The surface that this binder covered was a mixed one: charged and polar side chains along two helical stretches, a short strand with some greasy character, and loops at the edges. It belonged to an integrase zinc-binding domain-containing protein from Paragonimus skrjabini miyazakii, and the sequence shown may be only one domain of it. The binder was an antibody Fv, and I'll mark its heavy chain H: and its light chain L:. Models generated the complexes and binding was judged from those complexes, so nothing here was measured.

The target's sequence: MEKLEEQIRNGWPDNARQVSEIIRPYFKVRDELTIDSGLVFRGERLVIPRAARKLTMQEVHRSHLGVGSCTRCAKNTVYWPGMTSHIKGFVSTCTVCKQYKTRQPNELLRNEHHPQMIASM

The starting binder, heavy chain then light: VH: QVQLVQSGAEVKKPGSSVKVSCKASGGTFSNGAISWVRQAPGQGLEWMGGITLLRGTTNYAQKFQGRVTITADESTSTAYMELSSLRSEDTAVYYCARGRGNQSTGTLGVWGQGTTVTVSS VL: QSVLTQPPSVSEAPRQRVTISCSGSSSNIGSYSVNWYQQLPGKAPKLLIYYNNNRRSGVSDRFSGSKSGTSASLAISGLQSEDEADYYCAAYDSSLDAAVFGGGTQLTVL

Here is the predicted structure of the unmutated complex.
Amino acid sequence: MEKLEEQIRNGWPDNARQVSEIIRPYFKVRDELTIDSGLVFRGERLVIPRAARKLTMQEVHRSHLGVGSCTRCAKNTVYWPGMTSHIKGFVSTCTVCKQYKTRQPNELLRNEHHPQMIASM
Amino acid sequence: QVQLVQSGAEVKKPGSSVKVSCKASGGTFSNGAISWVRQAPGQGLEWMGGITLLRGTTNYAQKFQGRVTITADESTSTAYMELSSLRSEDTAVYYCARGRGNQSTGTLGVWGQGTTVTVSS
Amino acid sequence: QSVLTQPPSVSEAPRQRVTISCSGSSSNIGSYSVNWYQQLPGKAPKLLIYYNNNRRSGVSDRFSGSKSGTSASLAISGLQSEDEADYYCAAYDSSLDAAVFGGGTQLTVL
């Protein structure tokens, strides 16, 4: 994250090959990146550092919704390169969802999701 | 391509305020940043502050904190700089400039023509 | 005084090479990229070099930038009378949370 903040403050070269490998995944969205109160944003979405991505995916999937719902929720609030496929992988390997689907096909739990996340969706 | 056109010259009395406009054309006004830089007669360039267009985040040089207000109006593609409590040493040419990134502290690729403000007793 | 230090003036004969220095600190040039601006008499500044050594589109390859430690240089080779201008270095400064400019260097082509 510190390298990304440095890049944002320095501005962007014309070509992605002119930035470091760590930063290059952000080049395509460079025009949407800002620093605000020590945090990096893509528009209104908070950019999540690598170290916090797993924890963030755990929070997005807390209600054990499917890939589509988790992706939609995340896209409204957070960002990192490859986020959509990382969420797919995370949800695909969730053992709770596998147990729930096997035990209760075609049924949805009432009151199972975070009300705030459902409302924000 | 992108052009910045500033409001006309002003003559002001000490203690009053001035508001200079900076209208962008030929590009988007939904992202990027607008900076304000002044130049007193025979002197160098002095960064005053700026605003990011995506989030409206302002940043002011400490020297001008409390006297400068920078705003932007997306509907008219216009940024404004207001300097209050004017003194004779505020006599300068005031430039707006736009950079490649969304940080007003960064590279300034496009400059307005300048607005001369004269503060005389 | 200016946060970034530049010589007040430099001069050199036509077709020769001149360098303009810019001295800063670890809070600015030591950590962040340097931009260079040219200001012709009576005109707004114009970006020449960004990100230490990248020439802006349309800028002659006679202009080059470099950075080492807390110092930067603008070099102009093959000097022409049209190069007579004021030149400013600039960078972000983290201790001030602000953009900072050098005091400017007046180039005279003899």

Numbers simply count along each chain. In the starting model, heavy-chain loops covered the strand while light-chain loops sat over the first helix. Each candidate was compared with the best design so far, which I'll call the template.

The first candidate carried two mutations, H:threonine 52 to isoleucine and L:tyrosine 32 to aspartate. H:Thr52, in the second heavy loop, had no steady contact with the target. L:Tyr32, in the first light loop, lay against the target's Arg9 and Asn10. If you made both changes in this binder, predicted binding went up, and the pair became the new template. H:Ile52 now lay against the target's Thr34, and L:Asp32 formed a salt bridge with Arg9, though close to the like charge of Glu6. The pose also shifted: H:Arg100 gained a hydrogen bond to the backbone of Asn10, while H:Thr57 lost its bond to Asp36. Opposite charges meeting at Arg9 probably helped, but the two mutations can't be credited separately.

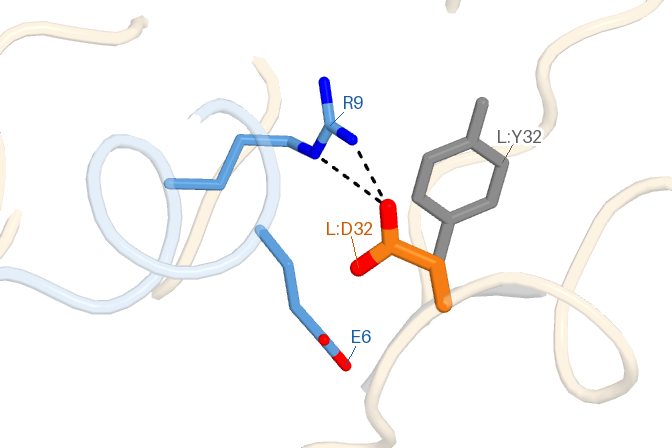
L:tyrosine 32 to aspartate beside the target's Glu6 and Arg9, with the old side chain gray, the new one orange and the target's residues blue. The close-ups each come from a single predicted structure, whose polar contacts are dashed; the discussion ignores those that don't recur across predictions.

Next came L:tyrosine 50 to glutamine. This framework residue borders the second light loop, and in the template it made only slight contact with the target's Asn10. With glutamine in place, predicted binding fell by a large margin, and the template stood. The model could not place the new side chain dependably. Glutamine gives up tyrosine's aromatic ring, but so slight a contact doesn't explain so large a drop.

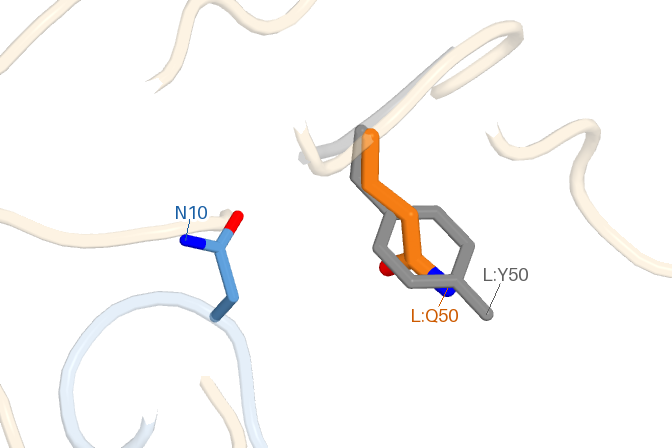
L:tyrosine 50 to glutamine near the target's Asn10, with the variant laid onto the template's pose.

The following candidate changed L:tyrosine 92 to alanine. That tyrosine, in the third light loop, lay against the target's Arg9. With alanine, the binder was predicted to hold the target less firmly, a plain loss rather than a large one, so the template was kept. L:Ala92 scarcely met Arg9, and H:Gln103 lost its contact with Ile35. Some new bonds appeared around the third heavy loop, without making up the difference. The likely reason is size: alanine is too small to cover the arginine as the aromatic ring had.

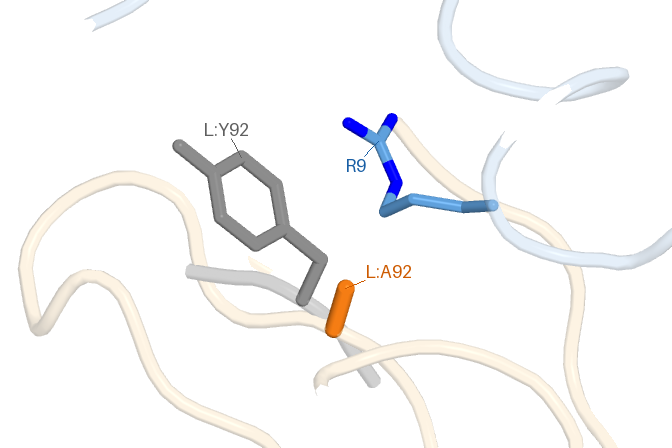
L:tyrosine 92 to alanine beside the target's Arg9.

Two mutations then fell together in the third heavy loop: H:glutamine 103 to tryptophan and H:threonine 105 to tryptophan. H:Gln103 had rested on the target's Arg9 and Ile35, with its side chain bonded to the backbone of Ile35. H:Thr105 only grazed Arg9. For this pair, the model expected binding to fall, and steeply, so the template didn't change. Neither tryptophan settled into a trustworthy position. Two large rings may have been too much bulk for this loop, though the pair doesn't say which one mattered.

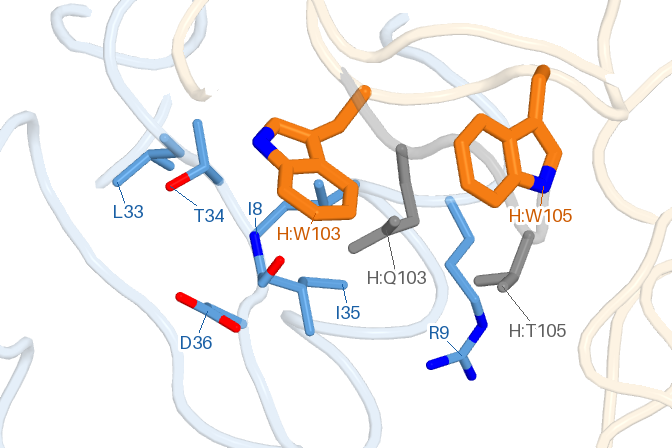
H:glutamine 103 to tryptophan and H:threonine 105 to tryptophan, with the target's Ile8, Arg9, Leu33, Thr34, Ile35 and Asp36.

Another candidate paired H:isoleucine 52 to tryptophan with H:threonine 57 to histidine, both in the second heavy loop. H:Ile52 had been lying on the target's Thr34, while H:Thr57 made only faint contact with Asp36. In silico, the double variant's affinity declined greatly relative to the template, which stayed as it was. H:Trp52 had no steady contact, and H:His57 touched Asp36 no better than before. Nearby, H:Leu54 came away from Thr34, and H:Arg55 lost Phe41 and its bond to the backbone of Gly43. The larger side chains may have disturbed their neighbors, but the pair leaves the blame shared.

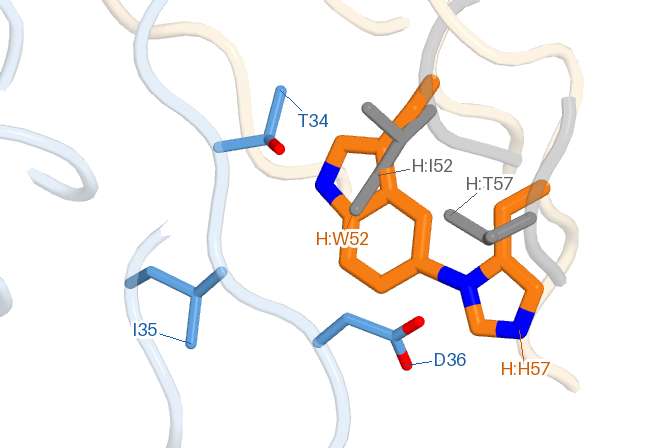
H:isoleucine 52 to tryptophan and H:threonine 57 to histidine, with the target's Thr34, Ile35 and Asp36.

On the light chain, L:serine 33 to threonine was combined with L:tyrosine 50 to glutamine. L:Ser33 had touched the target's Glu6, bonding to it through its backbone, and had hydrogen bonded to Asn10. L:Tyr50 still had only its slight contact with Asn10. Applied to the template, the pair strongly disfavored binding by prediction, and it was set aside. Neither new residue had a dependable position. The glutamine alone had already brought a large predicted loss, so this result says little about the threonine.

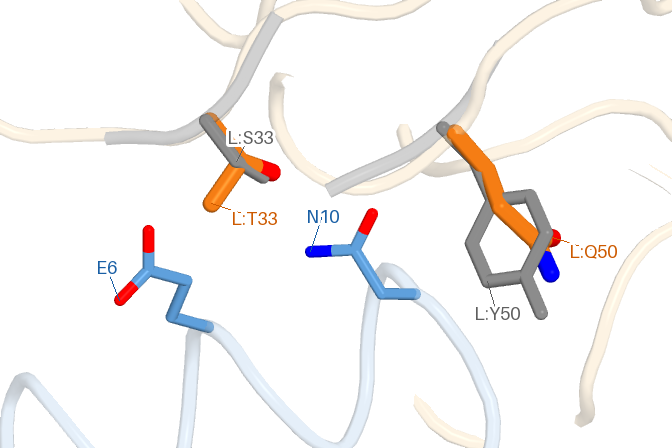
L:serine 33 to threonine and L:tyrosine 50 to glutamine near the target's Glu6 and Asn10, with the variant laid onto the template's pose.

Then two phenylalanines went into the third heavy loop: H:arginine 100 to phenylalanine and H:threonine 105 to phenylalanine. H:Arg100's side chain had bonded to the backbone of the target's Asn10, and H:Thr105 still only grazed Arg9. If you made both changes in this binder, predicted binding went down by a large margin, and the template remained. No reliable contacts could be read for either ring. Phenylalanine can't replace arginine's side-chain hydrogen bond, which may be part of the loss, but the mutations weren't separated.

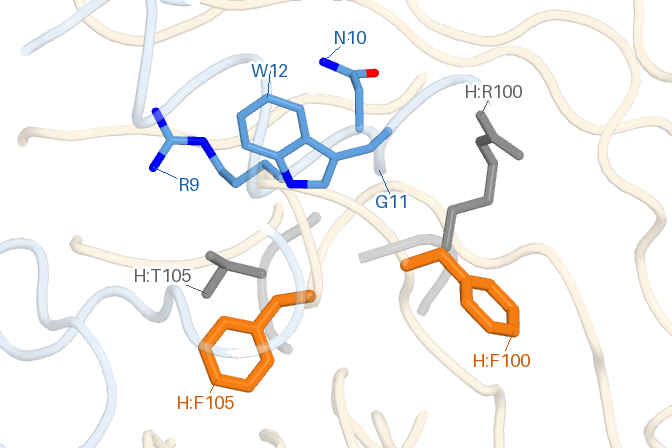
H:arginine 100 to phenylalanine and H:threonine 105 to phenylalanine, with the target's Arg9, Asn10, Gly11 and Trp12, and the variant laid onto the template's pose.

H:glycine 101 to leucine came with L:tyrosine 51 to methionine. H:Gly101 had brushed the target's Ile8, Arg9 and Gly11. L:Tyr51, in the second light loop, had covered parts of Glu6, Gln7 and Asn10, with a backbone bond to Asn10. With both mutations in place, predicted binding fell far below the template, which was retained. Neither replacement could be placed with confidence. Leucine adds bulk where glycine had none, and methionine drops an aromatic ring; from this pair alone, either could have been responsible.

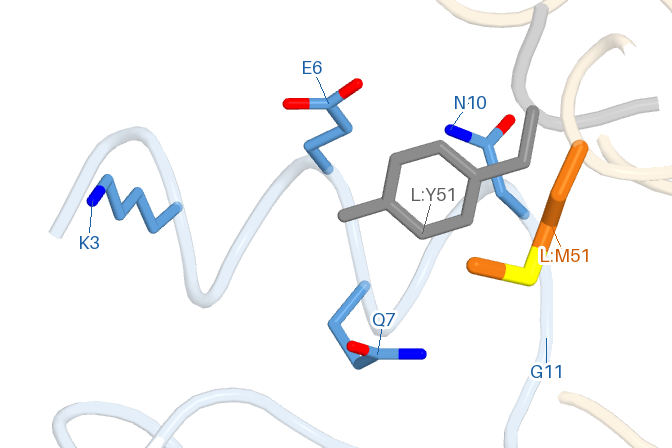
L:tyrosine 51 to methionine, with the target's Lys3, Glu6, Gln7, Asn10 and Gly11.

The next pair revisited two familiar positions: H:isoleucine 52 to tyrosine and L:aspartate 32 to histidine. H:Ile52 had lain on the target's Thr34, and L:Asp32 had held its salt bridge with Arg9 despite nearby Glu6. With this pair, the binder was predicted to hold the target much less firmly, so the template was unchanged. The model gave neither side chain a convincing position. Histidine lacks aspartate's negative charge, so a weaker match to Arg9 is a fair inference, though the tyrosine may have contributed too.

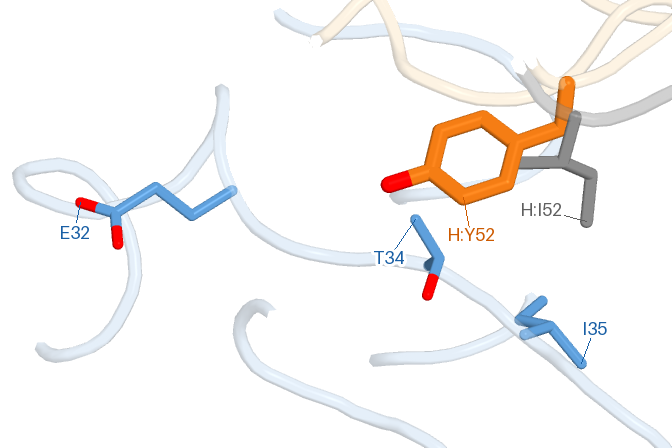
H:isoleucine 52 to tyrosine, with the target's Glu32, Thr34 and Ile35.

H:glycine 101 to leucine was then tried by itself. As before, the glycine only brushed the target's Ile8, Arg9 and Gly11. For this mutation, the model expected binding to fall, again by a large margin, and the template was kept. The leucine had no dependable placement. Its added bulk is the likely problem, and this single change was enough for a large predicted loss without the methionine at L:51.

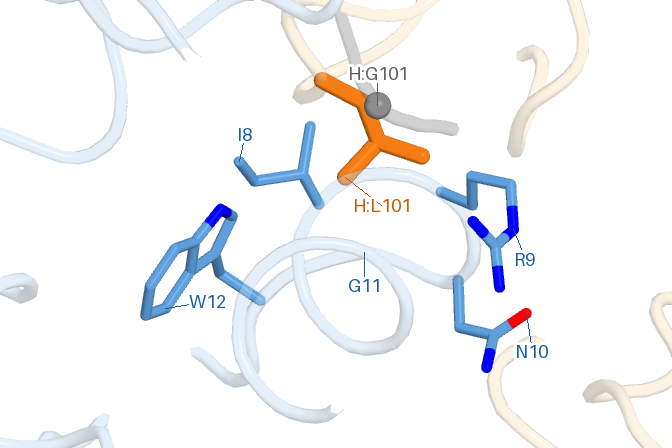
H:glycine 101 to leucine, with the target's Ile8, Arg9, Asn10, Gly11 and Trp12.

Another candidate joined H:arginine 55 to glutamate with L:tyrosine 92 to phenylalanine. H:Arg55 had formed salt bridges with the target's Asp36 and Glu44, lain against Thr34 and Phe41, and bonded through its side chain to the backbone of Gly43. L:Tyr92 had covered Arg9. In silico, the double variant's affinity declined greatly relative to the template, which stayed in use. Contacts for both new residues were too uncertain to read. Glutamate would put a negative charge where the target already has two, a plausible cause, but the phenylalanine can't be cleared.

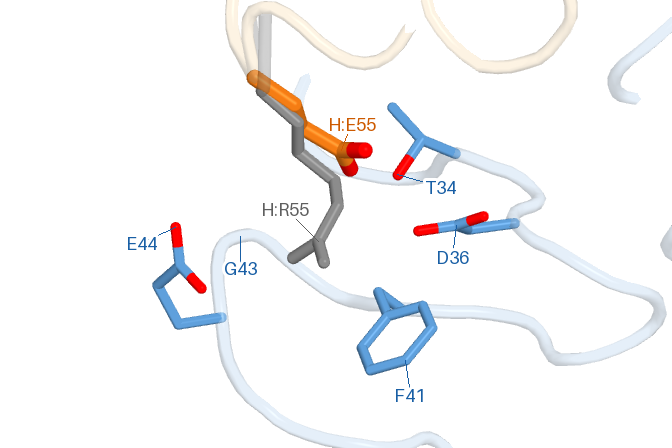
H:arginine 55 to glutamate, with the target's Thr34, Asp36, Phe41, Gly43 and Glu44, and the variant laid onto the template's pose.

H:leucine 54 to phenylalanine was matched with L:tyrosine 92 to tryptophan. H:Leu54 had sat against the target's Glu32 and Thr34, and L:Tyr92 against Arg9. Applied to the template, the pair strongly disfavored binding by prediction, and nothing was carried forward. Neither new ring was placed reliably. Both replacements are larger than the originals, so crowding is possible, but the contacts don't show which position suffered.

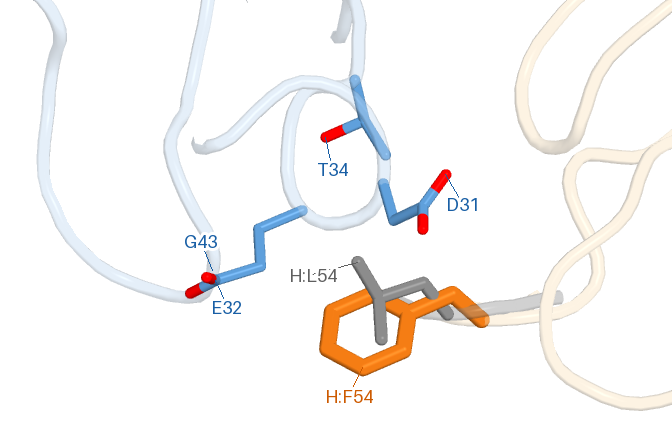
H:leucine 54 to phenylalanine, with the target's Asp31, Glu32, Thr34 and Gly43.

Then came H:serine 30 to arginine, in the first heavy loop, with L:arginine 56 to histidine, in the second light loop. Neither original residue had a steady contact with the target. If you made both changes in this binder, predicted binding went up, and the pair entered the template. Yet neither new side chain made a steady contact either, so the contacts leave the gain unexplained and undivided.

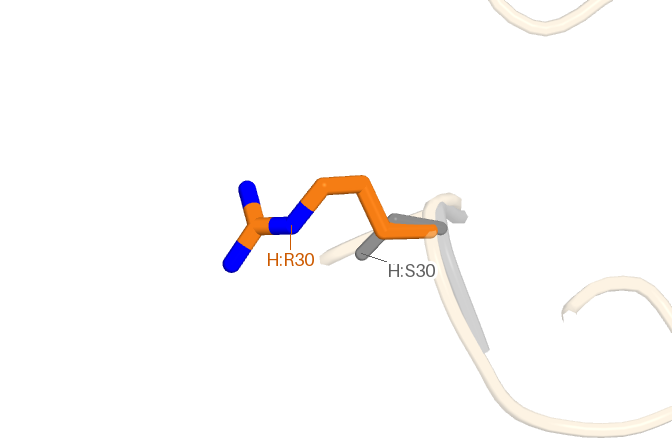
H:serine 30 to arginine, with no target residue close enough to be drawn.

H:serine 104 to proline was a single change in the third heavy loop, at a residue with no steady contact with the target. With proline in place, predicted binding rose, and the mutation joined the template. The proline itself still touched nothing steadily. Its neighbor H:Gln103, however, gained contacts with the target's Ile8 and Thr34. Proline is stiffer than serine, so it may have helped indirectly by favoring a useful loop shape.

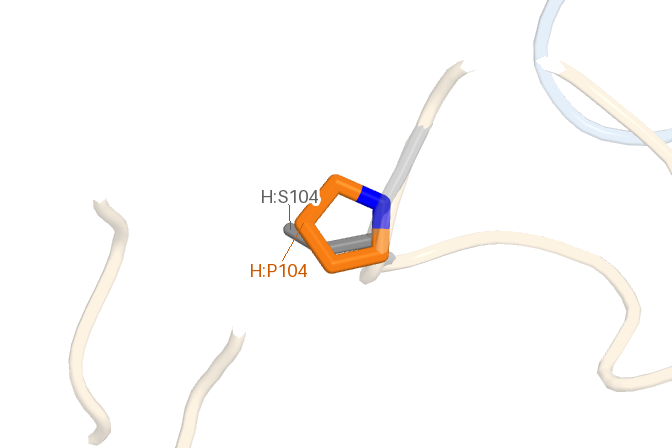
H:serine 104 to proline, with no target residue close enough to be drawn.

Against that template, H:arginine 55 to methionine was paired with H:threonine 107 to aspartate. H:Arg55 still bridged to the target's Asp36 and Glu44, while H:Thr107 bonded to Asn10 and, backbone to backbone, to Arg9. With the pair, the binder was predicted to hold the target much less firmly, and the template survived intact. Neither replacement had a trustworthy position. Methionine has no charge to offer the two acids, a likely cost, although the aspartate changed at the same time.

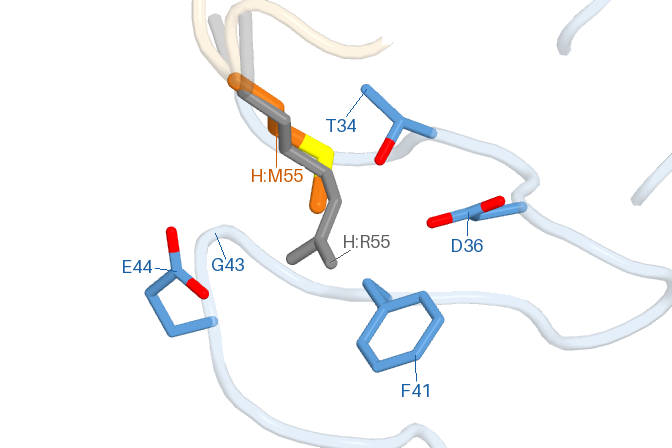
H:arginine 55 to methionine, with the target's Thr34, Asp36, Phe41, Gly43 and Glu44, and the variant laid onto the template's pose.

H:glycine 106 to serine and L:tyrosine 92 to threonine were tried together. The glycine had grazed the target's Arg9, and the tyrosine had covered it. For this pair, the model expected binding to fall by a large margin, so the template held its place. Curiously, H:Ser106 gained a side-chain bond to Arg9's backbone, and L:Thr92 still touched Arg9. Elsewhere, H:Arg55 lost Thr34 and L:Ser33 lost Glu6. Losing the aromatic ring may have hurt, but these contacts don't fully account for the drop.

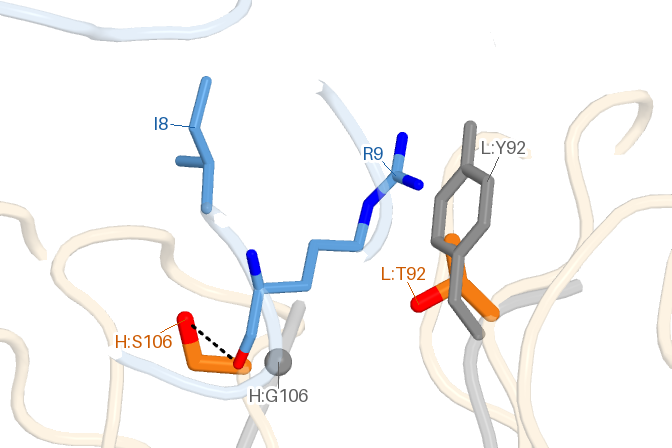
H:glycine 106 to serine and L:tyrosine 92 to threonine, with the target's Ile8 and Arg9.

H:asparagine 102 to glutamine was another single change in the third heavy loop. The asparagine's side chain had bonded to the backbones of the target's Asp31 and Leu33, and it had lain against Thr34. In silico, the variant's affinity declined relative to the template, plainly but not drastically, and the template was kept. Glutamine bonded instead to the backbones of Arg30 and Asp31, giving up Leu33 and Thr34, and H:Asn31 lost its bond to Asp31's backbone. The two side chains share the same polar group, so glutamine's extra length is the likely culprit.

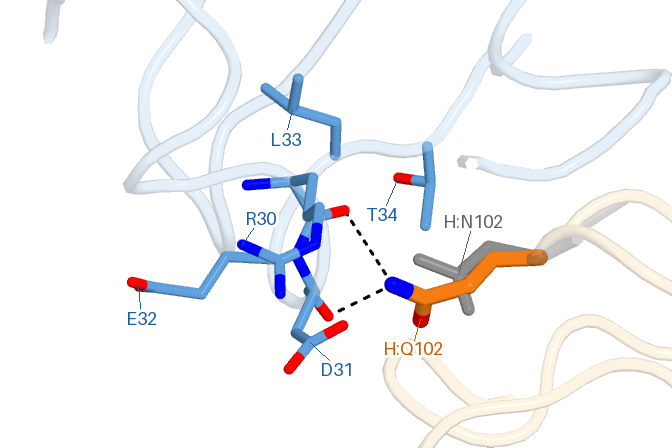
H:asparagine 102 to glutamine, with the target's Arg30, Asp31, Glu32, Leu33 and Thr34.

That left the template with H:proline 104 as the best design overall. It carried five changes from the start: H:arginine 30, H:isoleucine 52, H:proline 104, L:aspartate 32 and L:histidine 56. Its predicted binding was far better than the starting binder's, and the model was confident of its interface.

The best design, heavy chain then light: VH: QVQLVQSGAEVKKPGSSVKVSCKASGGTFRNGAISWVRQAPGQGLEWMGGIILLRGTTNYAQKFQGRVTITADESTSTAYMELSSLRSEDTAVYYCARGRGNQPTGTLGVWGQGTTVTVSS VL: QSVLTQPPSVSEAPRQRVTISCSGSSSNIGSDSVNWYQQLPGKAPKLLIYYNNNRHSGVSDRFSGSKSGTSASLAISGLQSEDEADYYCAAYDSSLDAAVFGGGTQLTVL

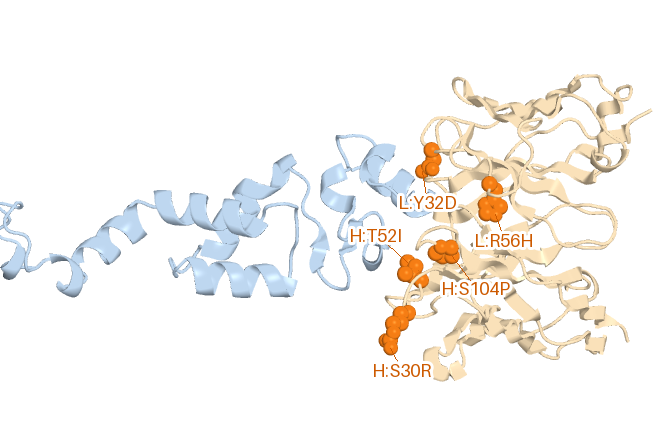
The whole final complex, with the target pale blue, the binder pale orange, and the side chains that differ from the start shown as orange spheres.

So what did this target want from a binder, as far as the predictions went? At its acidic edge, Asp36 and Glu44, they favored a positive side chain, H:Arg55. Glutamate and methionine there both came with large losses, though each had a partner mutation. Along the strand, H:Ile52 and H:Leu54 offered modest greasy contacts at Thr34. Larger aromatic residues at either position fared badly, but again only in pairs.

In the third heavy loop, the predictions favored keeping Gly101 small and Asn102 at its original length, both supported by single changes. H:Gln103 spanned Ile8, Arg9, Thr34 and Ile35, and proline beside it was favored. Big aromatic residues in this loop looked risky, though they were never tested singly.

Over the first helix, Arg9 appeared to suit an acid at L:32 and an aromatic residue at L:92. Alanine at L:92 was worse by itself; the other replacements there were tested only with partners. L:Tyr50 was worth keeping despite its faint contact, since glutamine alone was costly. The thing to avoid was trading a well-fitted side chain for bulk, or placing negative charge beside Asp36 and Glu44. And the gain that came with H:Arg30 and L:His56 remained a prediction without a visible reason.